Antibody variants against a DUF7344 domain-containing protein

Target, a DUF7344 domain-containing protein: MAKSTEAVTNTFSILADSVRRYVLYYLDEQETPVSLDRLATRVAAWHTDSTPDAVDDATLAEIRTALHHVHLPKLTEAGYITWNADTHTIRRGPNFDENAPLLRLMADHEDELAAGCL

Starting antibody Fv, numbered sequentially along each chain: VH: EVQLVESGGGLVKPGGSLRLSCAASGFTFDEYDMHWVRQTPEKRLEWVATIRPSGLVTYFPDSVKGRFTISRDNAKNSLYLQMNSLRAEDTAVYYCARNYYSESDGDAYGMDVWGQGTTVTVSS VL: DIVMTQTPLSLSVTPGQPASISCKSSQRYVNRFGDTNLNWYLQKPGQSPQLLIYYDSKRASGVPDRFSGSGSGTDFTLKISRVEAEDVGVYYCMQKQPRLKTFGGGTKVEIK

Computed backbone of the complex, before any changes:
Amino acid sequence: MAKSTEAVTNTFSILADSVRRYVLYYLDEQETPVSLDRLATRVAAWHTDSTPDAVDDATLAEIRTALHHVHLPKLTEAGYITWNADTHTIRRGPNFDENAPLLRLMADHEDELAAGCL
Amino acid sequence: EVQLVESGGGLVKPGGSLRLSCAASGFTFDEYDMHWVRQTPEKRLEWVATIRPSGLVTYFPDSVKGRFTISRDNAKNSLYLQMNSLRAEDTAVYYCARNYYSESDGDAYGMDVWGQGTTVTVSS
Amino acid sequence: DIVMTQTPLSLSVTPGQPASISCKSSQRYVNRFGDTNLNWYLQKPGQSPQLLIYYDSKRASGVPDRFSGSGSGTDFTLKISRVEAEDVGVYYCMQKQPRLKTFGGGTKVEIK
């Protein structure tokens, strides 16, 4: 298989999960690094279609746990983030910027679906 | 000590080109977003360009898009602004600035270190 | 495009008295994640700008607690509870977005 085909397949595997997509969208729109707590709050707000202030503690705990044990490790292994577990901070990784155009296209598409424009 | 030193300013005629440089020291340059911000003679501040650590993602306002290019050489701790098709309204003091994060807070929070600026004058 | 309007354009303050600077954006910006990020900068005479406030109300490192930022929606305020001589300069707000950063026009603060 050509290298570019494998890279595209790996990207779509990462992007198949909605939580991982929103993590990457957030990191593309924010200056990094970000704290795990800030990231978890923003993902949970998206998940519940609410403001960050309105996120209940149980939902936040579930999202933080899923980020810590499932999603951040997967994103780190794929090179999309670097994650310092000791300081609980997240940065864009070495493979992030090559995929930024796709992330923006997908984020715009999801915004259009939510607004009913498609 | 964290330092940013701009150079390359000067007098240029409308339609001309100029390349600015920013030498960085005292920090791990390849980990930081970097910016160019200019200050007009009227003392207005205008953001001009941003570049991510990778050098692959850049942003510009519409006023300079297509005319200005930002680049970096992480091995030389250097940031560059190539300015083409210069206009009178591009006359300003040009600052480079570092986007900083706090290790204790784990958050990025704006342009914490600025250079002293280099003056660009576009006049016939 | 977003325009950031600061008022007043200049302010003369008796030492030890409070000062208040307004920054208004022409349209509300909140990203899809609920974030705003308004910065305040001070440029002292002959110096480069320095960061005072980020994320609307958080003080940057080393900034005295007499500086406070507040605001919501389109209206933001920087307050100085007791103006001191070293607070003289021009204050700028900036609304920060991933792809766009827009400064206000500046407010000059002087001691009378």

All structures and binding effects described here are computed, not measured.

Trial 1. Problem: Light-chain Pro98, in CDR-L3, rests against target Glu29. What does the swap P98H do? Solution: The ranking hardly moves, and the starting design remains the current lead. Histidine only grazes Glu29, while light-chain Tyr29 and Lys96 gain hydrogen bonds to that residue, perhaps offsetting the lost packing.

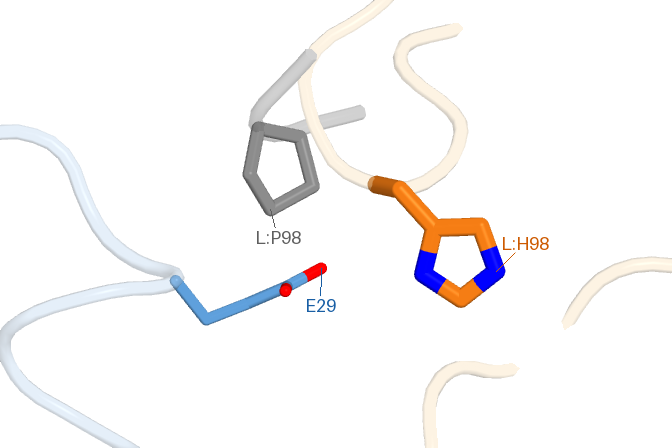
Light-chain P98H near target Glu29, with the old binder overlaid on the new pose, the old side chain gray, the new one orange and the target blue. Here and below, any dashes link polar atoms that lie close in one sampled model; some don't hold up in repeat predictions, and the text doesn't count them.

Trial 2. Problem: Heavy-chain Arg52, in CDR-H2, forms salt bridges with target Asp28 and Asp97 and hydrogen-bonds to the Asp28 backbone. It also lies against target Arg92, near Arg104. How does R52K fare? Solution: Predicted binding is weaker, so arginine stays. Lysine keeps the like-charged Arg92 as a neighbor but loses the acidic partners. Bridging them probably takes arginine's broad guanidinium group.

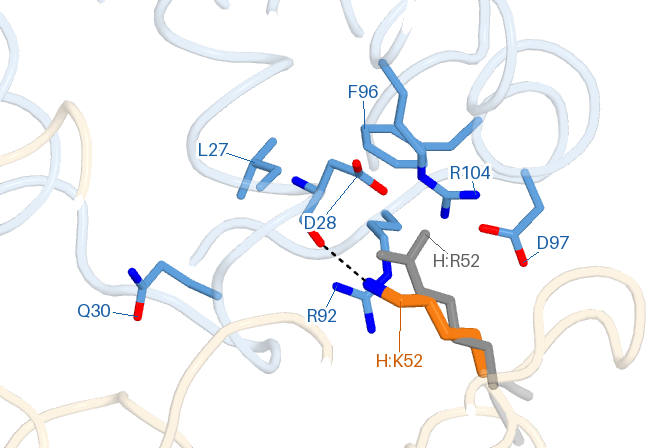
Heavy-chain R52K among target Asp28, Arg92, Asp97 and Arg104.

Trial 3. Problem: Heavy-chain Tyr101, in CDR-H3, touches target Pro33 and Arg91 and hydrogen-bonds to the latter. What follows from Y101I? Solution: The variant ranks better and becomes the current lead. Isoleucine keeps only the Pro33 contact. A compact nonpolar side chain may suit the proline ring, though the contacts alone do not explain the gain.

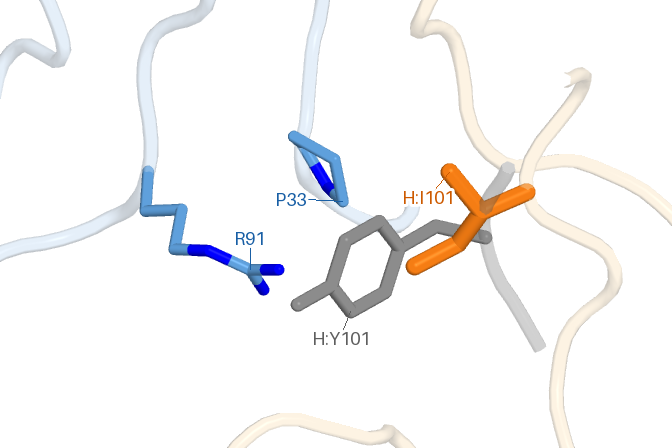
Heavy-chain Y101I beside target Pro33 and Arg91.

Trial 4. Problem: Light-chain Gly34, in CDR-L1, has no consistent contact with the target. Does adding a side chain through G34M matter? Solution: The predicted effect is neutral, and glycine is retained. Methionine merely brushes target Arg42, probably burying too little surface to count.

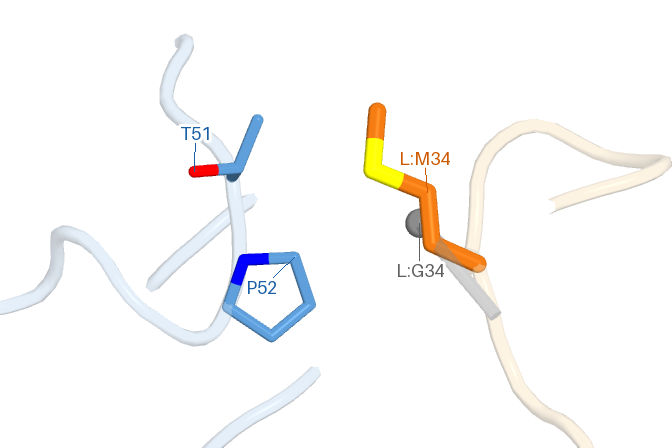
Light-chain G34M with target Thr51 and Pro52.

Trial 5. Problem: Light-chain Arg99, in CDR-L3, forms a salt bridge with target Asp28 and lies against target Arg104. What is the effect of R99F? Solution: This is a better predicted binder, and the swap is carried forward. Phenylalanine packs against both residues. Elsewhere, heavy-chain Gly110 and light-chain Lys96 gain contacts with target Glu31, while Lys96 loses a hydrogen bond to target Gln30. The neutral ring plausibly covers this patch without repelling Arg104.

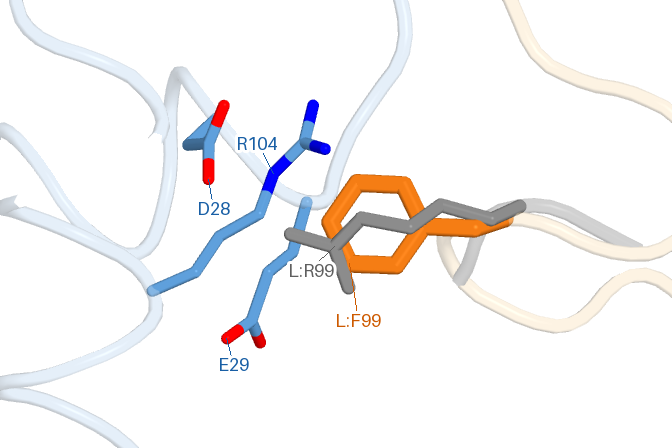
Light-chain R99F near target Asp28, Glu29 and Arg104.

Trial 6. Problem: In the current lead, heavy-chain Arg52 still links target Asp28 and Asp97 beside Arg92. How does R52K behave in this background? Solution: It again ranks worse and is set aside. Lysine remains against Arg92 without the salt bridges or the backbone hydrogen bond, reinforcing the inference that positive charge alone is not enough here.

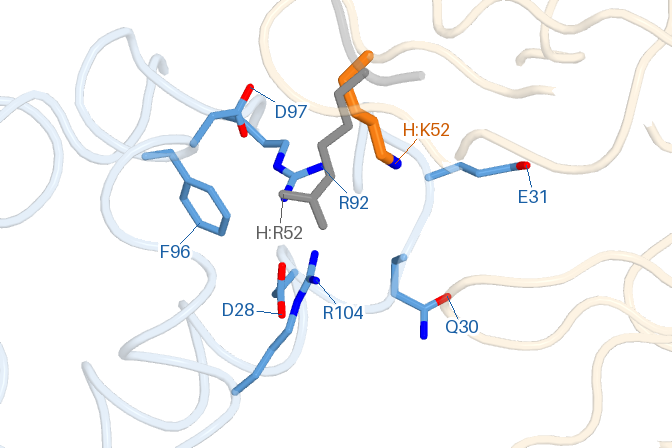
Heavy-chain R52K with target Asp28, Glu31, Arg92 and Asp97.

Trial 7. Problem: Heavy-chain Tyr109, in CDR-H3, makes glancing contact with target Glu31. What happens with Y109W? Solution: Predicted binding is about the same, so the current lead stands. Tryptophan settles against target Arg38, and light-chain Tyr55 gains a hydrogen bond to target Arg42. These added contacts bring no evident benefit.

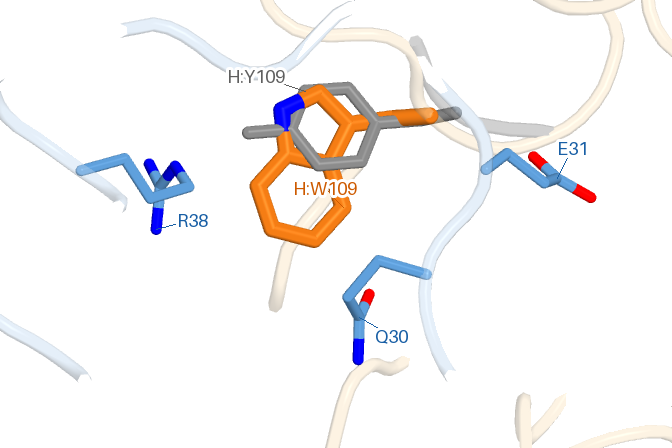
Heavy-chain Y109W near target Gln30, Glu31 and Arg38.

Trial 8. Problem: Light-chain Phe99 lies against target Asp28 and Arg104. How does the aliphatic replacement F99I compare? Solution: The calculation disfavors it, and phenylalanine stays. Isoleucine makes no lasting target contact, heavy-chain Gly110 loses its backbone hydrogen bond to target Glu31, and light-chain Phe33 trades target Tyr22 for Glu29. Hydrophobicity seems insufficient without the ring's reach and flat face.

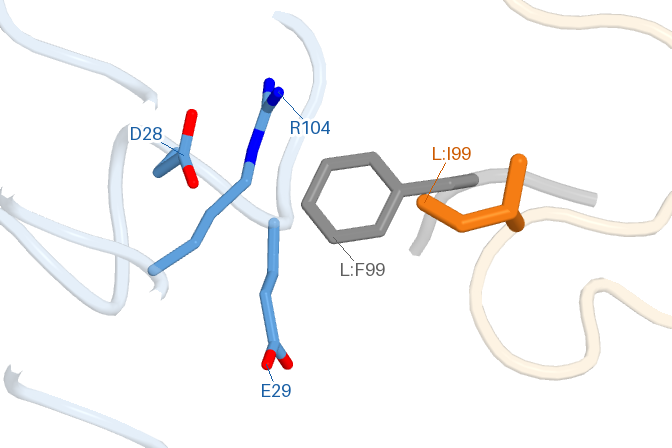
Light-chain F99I beside target Asp28, Glu29 and Arg104.

Trial 9. Problem: Light-chain Phe33, in CDR-L1, nestles among the target's helical residues Tyr22, Tyr25, Tyr26 and Arg42. Where does F33W rank? Solution: It comes out roughly level with the current lead and is not adopted. Tryptophan keeps those contacts, reaches target Trp46 and hydrogen-bonds to target Glu29. The site appears to accept a larger ring without rewarding it.

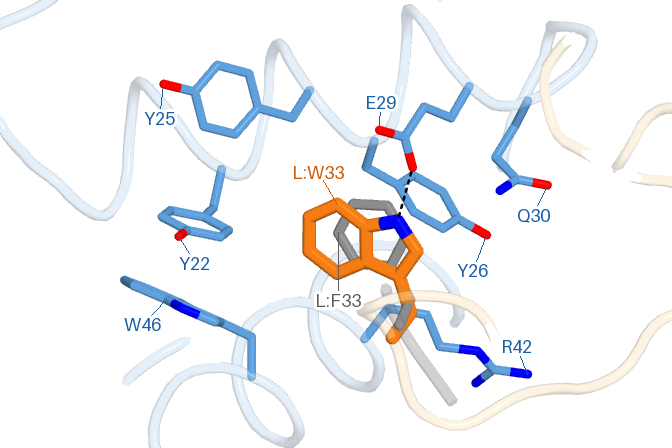
Light-chain F33W among target Tyr22, Tyr25, Tyr26, Glu29, Arg42 and Trp46.

Trial 10. Problem: In CDR-H3, heavy-chain Asn99 touches target Glu31, while heavy-chain Asp107 hydrogen-bonds to target Ser35 and forms a salt bridge with target Arg38. What do N99G and D107E do together? Solution: Predicted binding changes little, and neither swap is kept. Glycine gives up the Glu31 contact. Glutamate preserves aspartate's interactions and adds packing against target Val34 and Ser35. The effects may cancel, or both may be small.

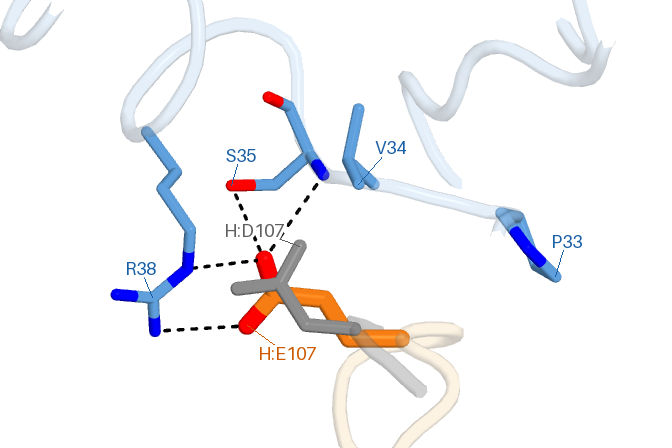
Heavy-chain D107E beside target Pro33, Val34, Ser35 and Arg38.

Trial 11. Problem: Light-chain Phe99 contacts both acidic Asp28 and basic Arg104 on the target. What does a negative charge, F99E, do here? Solution: The result is a poorer predicted binder, leaving the current lead in place. Glutamate finds no stable partner, and heavy-chain Gly110 loses its bond to target Glu31, although light-chain Arg32 gains a salt bridge to target Asp108. Lost ring packing is a likely cost.

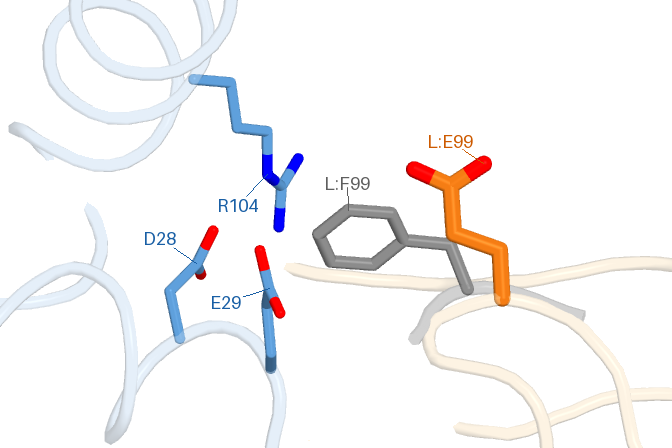
Light-chain F99E with target Asp28, Glu29 and Arg104.

Trial 12. Problem: Heavy-chain Leu56, in CDR-H2, leans on target Asp97. How does L56K affect the design? Solution: The calculation shows no real preference, so leucine remains. Lysine forms a salt bridge with target Glu98, but neither it nor heavy-chain Ser54 now packs against Asp97. This looks like an even trade.

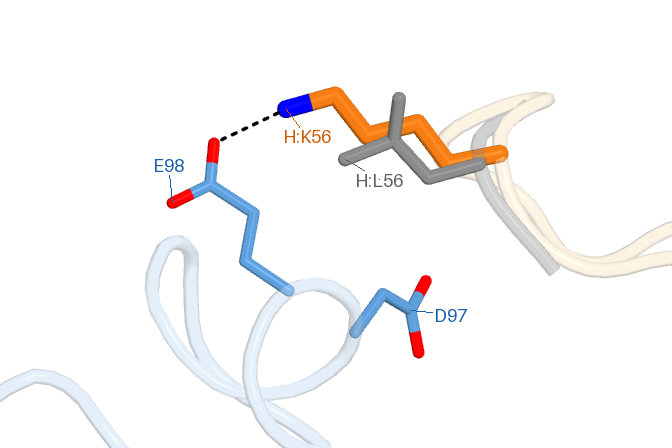
Heavy-chain L56K near target Asp97 and Glu98.

Trial 13. Problem: Heavy-chain Asn99 still touches target Glu31, and heavy-chain Asp107 engages target Ser35 and Arg38. What comes of pairing N99T with D107N? Solution: Predicted binding is stronger, and both swaps enter the current lead. Threonine keeps the Glu31 contact. Asparagine retains the Ser35 hydrogen bonds and packs against target Val34, Ser35 and Arg38, while heavy-chain Asp105 takes over the Arg38 salt bridge. Among other shifts, heavy-chain Arg52 no longer sits close to like-charged target Arg104, which may help. Neither swap can be credited alone.

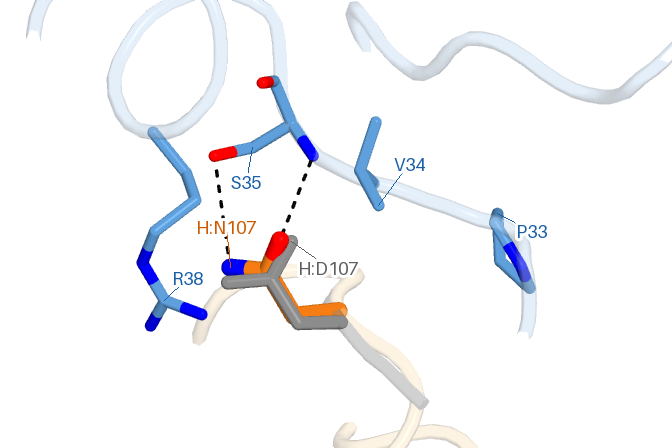
Heavy-chain D107N beside target Pro33, Val34, Ser35 and Arg38.

Trial 14. Problem: Light-chain Phe33 now contacts target Tyr25, Tyr26, Arg42 and Trp46, and light-chain Phe99 contacts target Glu29 and Arg104. How do F33Y and F99E fare together? Solution: The pair ranks about the same and is not carried forward. Tyrosine packs against target Tyr22, Tyr25, Ala107 and Asp111, hydrogen-bonding to the last, while glutamate again lacks a steady partner. Since F99E alone ranks worse in trial 11, tyrosine may compensate, though the background also differs.

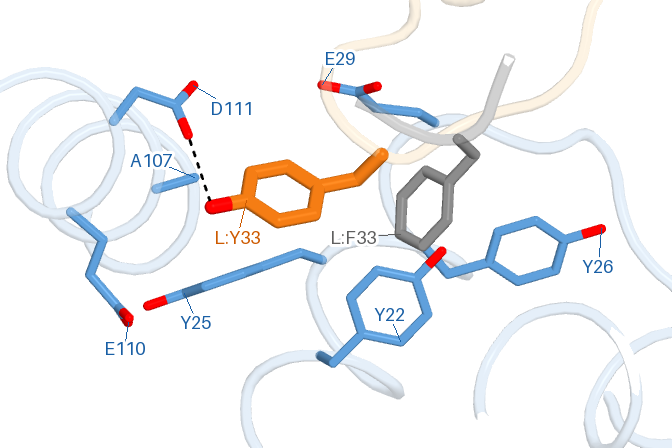
Light-chain F33Y among target Tyr22, Tyr25, Tyr26, Ala107 and Asp111.

Trial 15. Problem: Heavy-chain Tyr109 hydrogen-bonds to target Arg38 in the current lead. What does Y109N bring? Solution: The predicted effect is positive, making this variant the current lead. Asparagine hydrogen-bonds to target Glu31, as does the backbone of heavy-chain Gly110. Light-chain Asp35 replaces heavy-chain Asp105 as the salt-bridge partner of Arg38. A small polar group probably fits beside Glu31 more readily than tyrosine or tryptophan.

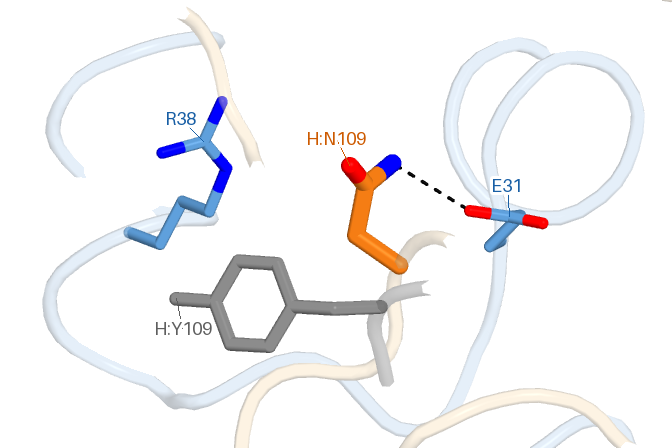
Heavy-chain Y109N with target Glu31 and Arg38.

Trial 16. Problem: Heavy-chain Ala108, in CDR-H3, lies along the target loop of Glu31, Thr32 and Pro33, with a backbone-to-backbone hydrogen bond to Pro33. What does A108L do? Solution: It ranks far worse, and alanine is retained. Leucine still touches Glu31 and Thr32 but loses Pro33 altogether. Heavy-chain Asn107 loses its bond to the target Ser35 backbone, and heavy-chain Glu31 loses hold of target Arg91. Despite some new light-chain contacts, the added bulk probably pries CDR-H3 from its close fit.

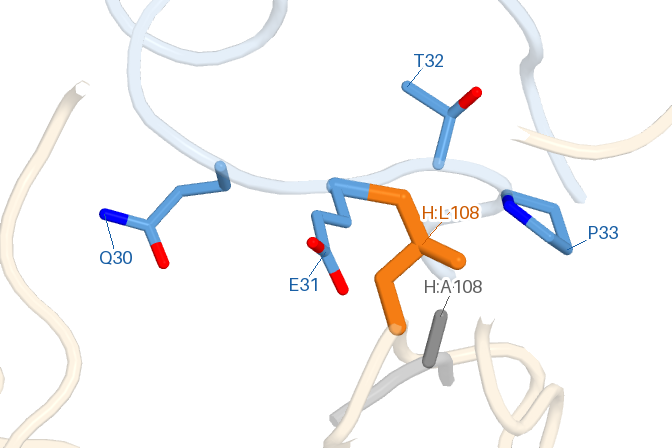
Heavy-chain A108L along target Gln30, Glu31, Thr32 and Pro33.

The best design overall is that of trial 15, combining heavy-chain N99T, Y101I, D107N and Y109N with light-chain R99F. It ranks far better than the start, and its interface is predicted with confidence.

Final design: VH: EVQLVESGGGLVKPGGSLRLSCAASGFTFDEYDMHWVRQTPEKRLEWVATIRPSGLVTYFPDSVKGRFTISRDNAKNSLYLQMNSLRAEDTAVYYCARTYISESDGNANGMDVWGQGTTVTVSS VL: DIVMTQTPLSLSVTPGQPASISCKSSQRYVNRFGDTNLNWYLQKPGQSPQLLIYYDSKRASGVPDRFSGSGSGTDFTLKISRVEAEDVGVYYCMQKQPFLKTFGGGTKVEIK

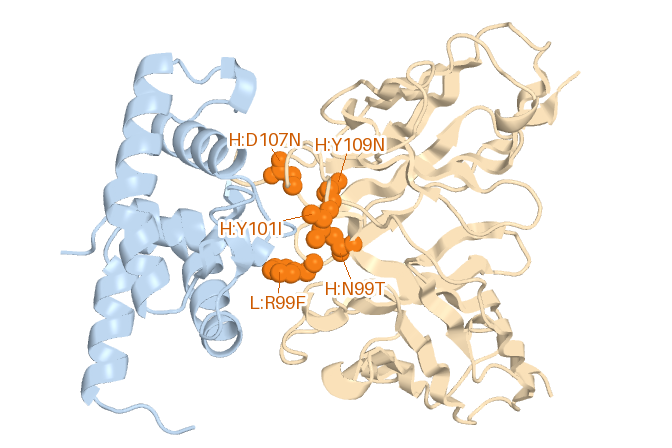
The final complex, with the target pale blue, the binder pale orange and side chains that differ from the start as orange spheres.

Against this target, the predictions favor a CDR-H3 that closely follows target Glu31 through Ser35. On the heavy chain, that means a small Ala108 for backbone pairing, a compact polar Asn109 facing target Glu31, and a nonpolar Ile101 against target Pro33. Heavy-chain Asn107, bonded to target Ser35, is favored together with Thr99. In CDR-H2, heavy-chain Arg52 is preferred for bridging target Asp28 and Asp97.

On the light chain, the predictions favor an aromatic Phe99 against target Asp28, Glu29 and Arg104. Light-chain Phe33 covers the target's helical tyrosines, where tryptophan does about as well, and light-chain Asp35 supplies negative charge to target Arg38 and Arg42.

The calculations argue most strongly against leucine's bulk at heavy-chain 108. They also disfavor lysine at heavy-chain 52 and, in single-swap comparisons, arginine, isoleucine or glutamate at light-chain 99. Added contacts alone often leave predicted binding unchanged, so close fit appears to be the better guide.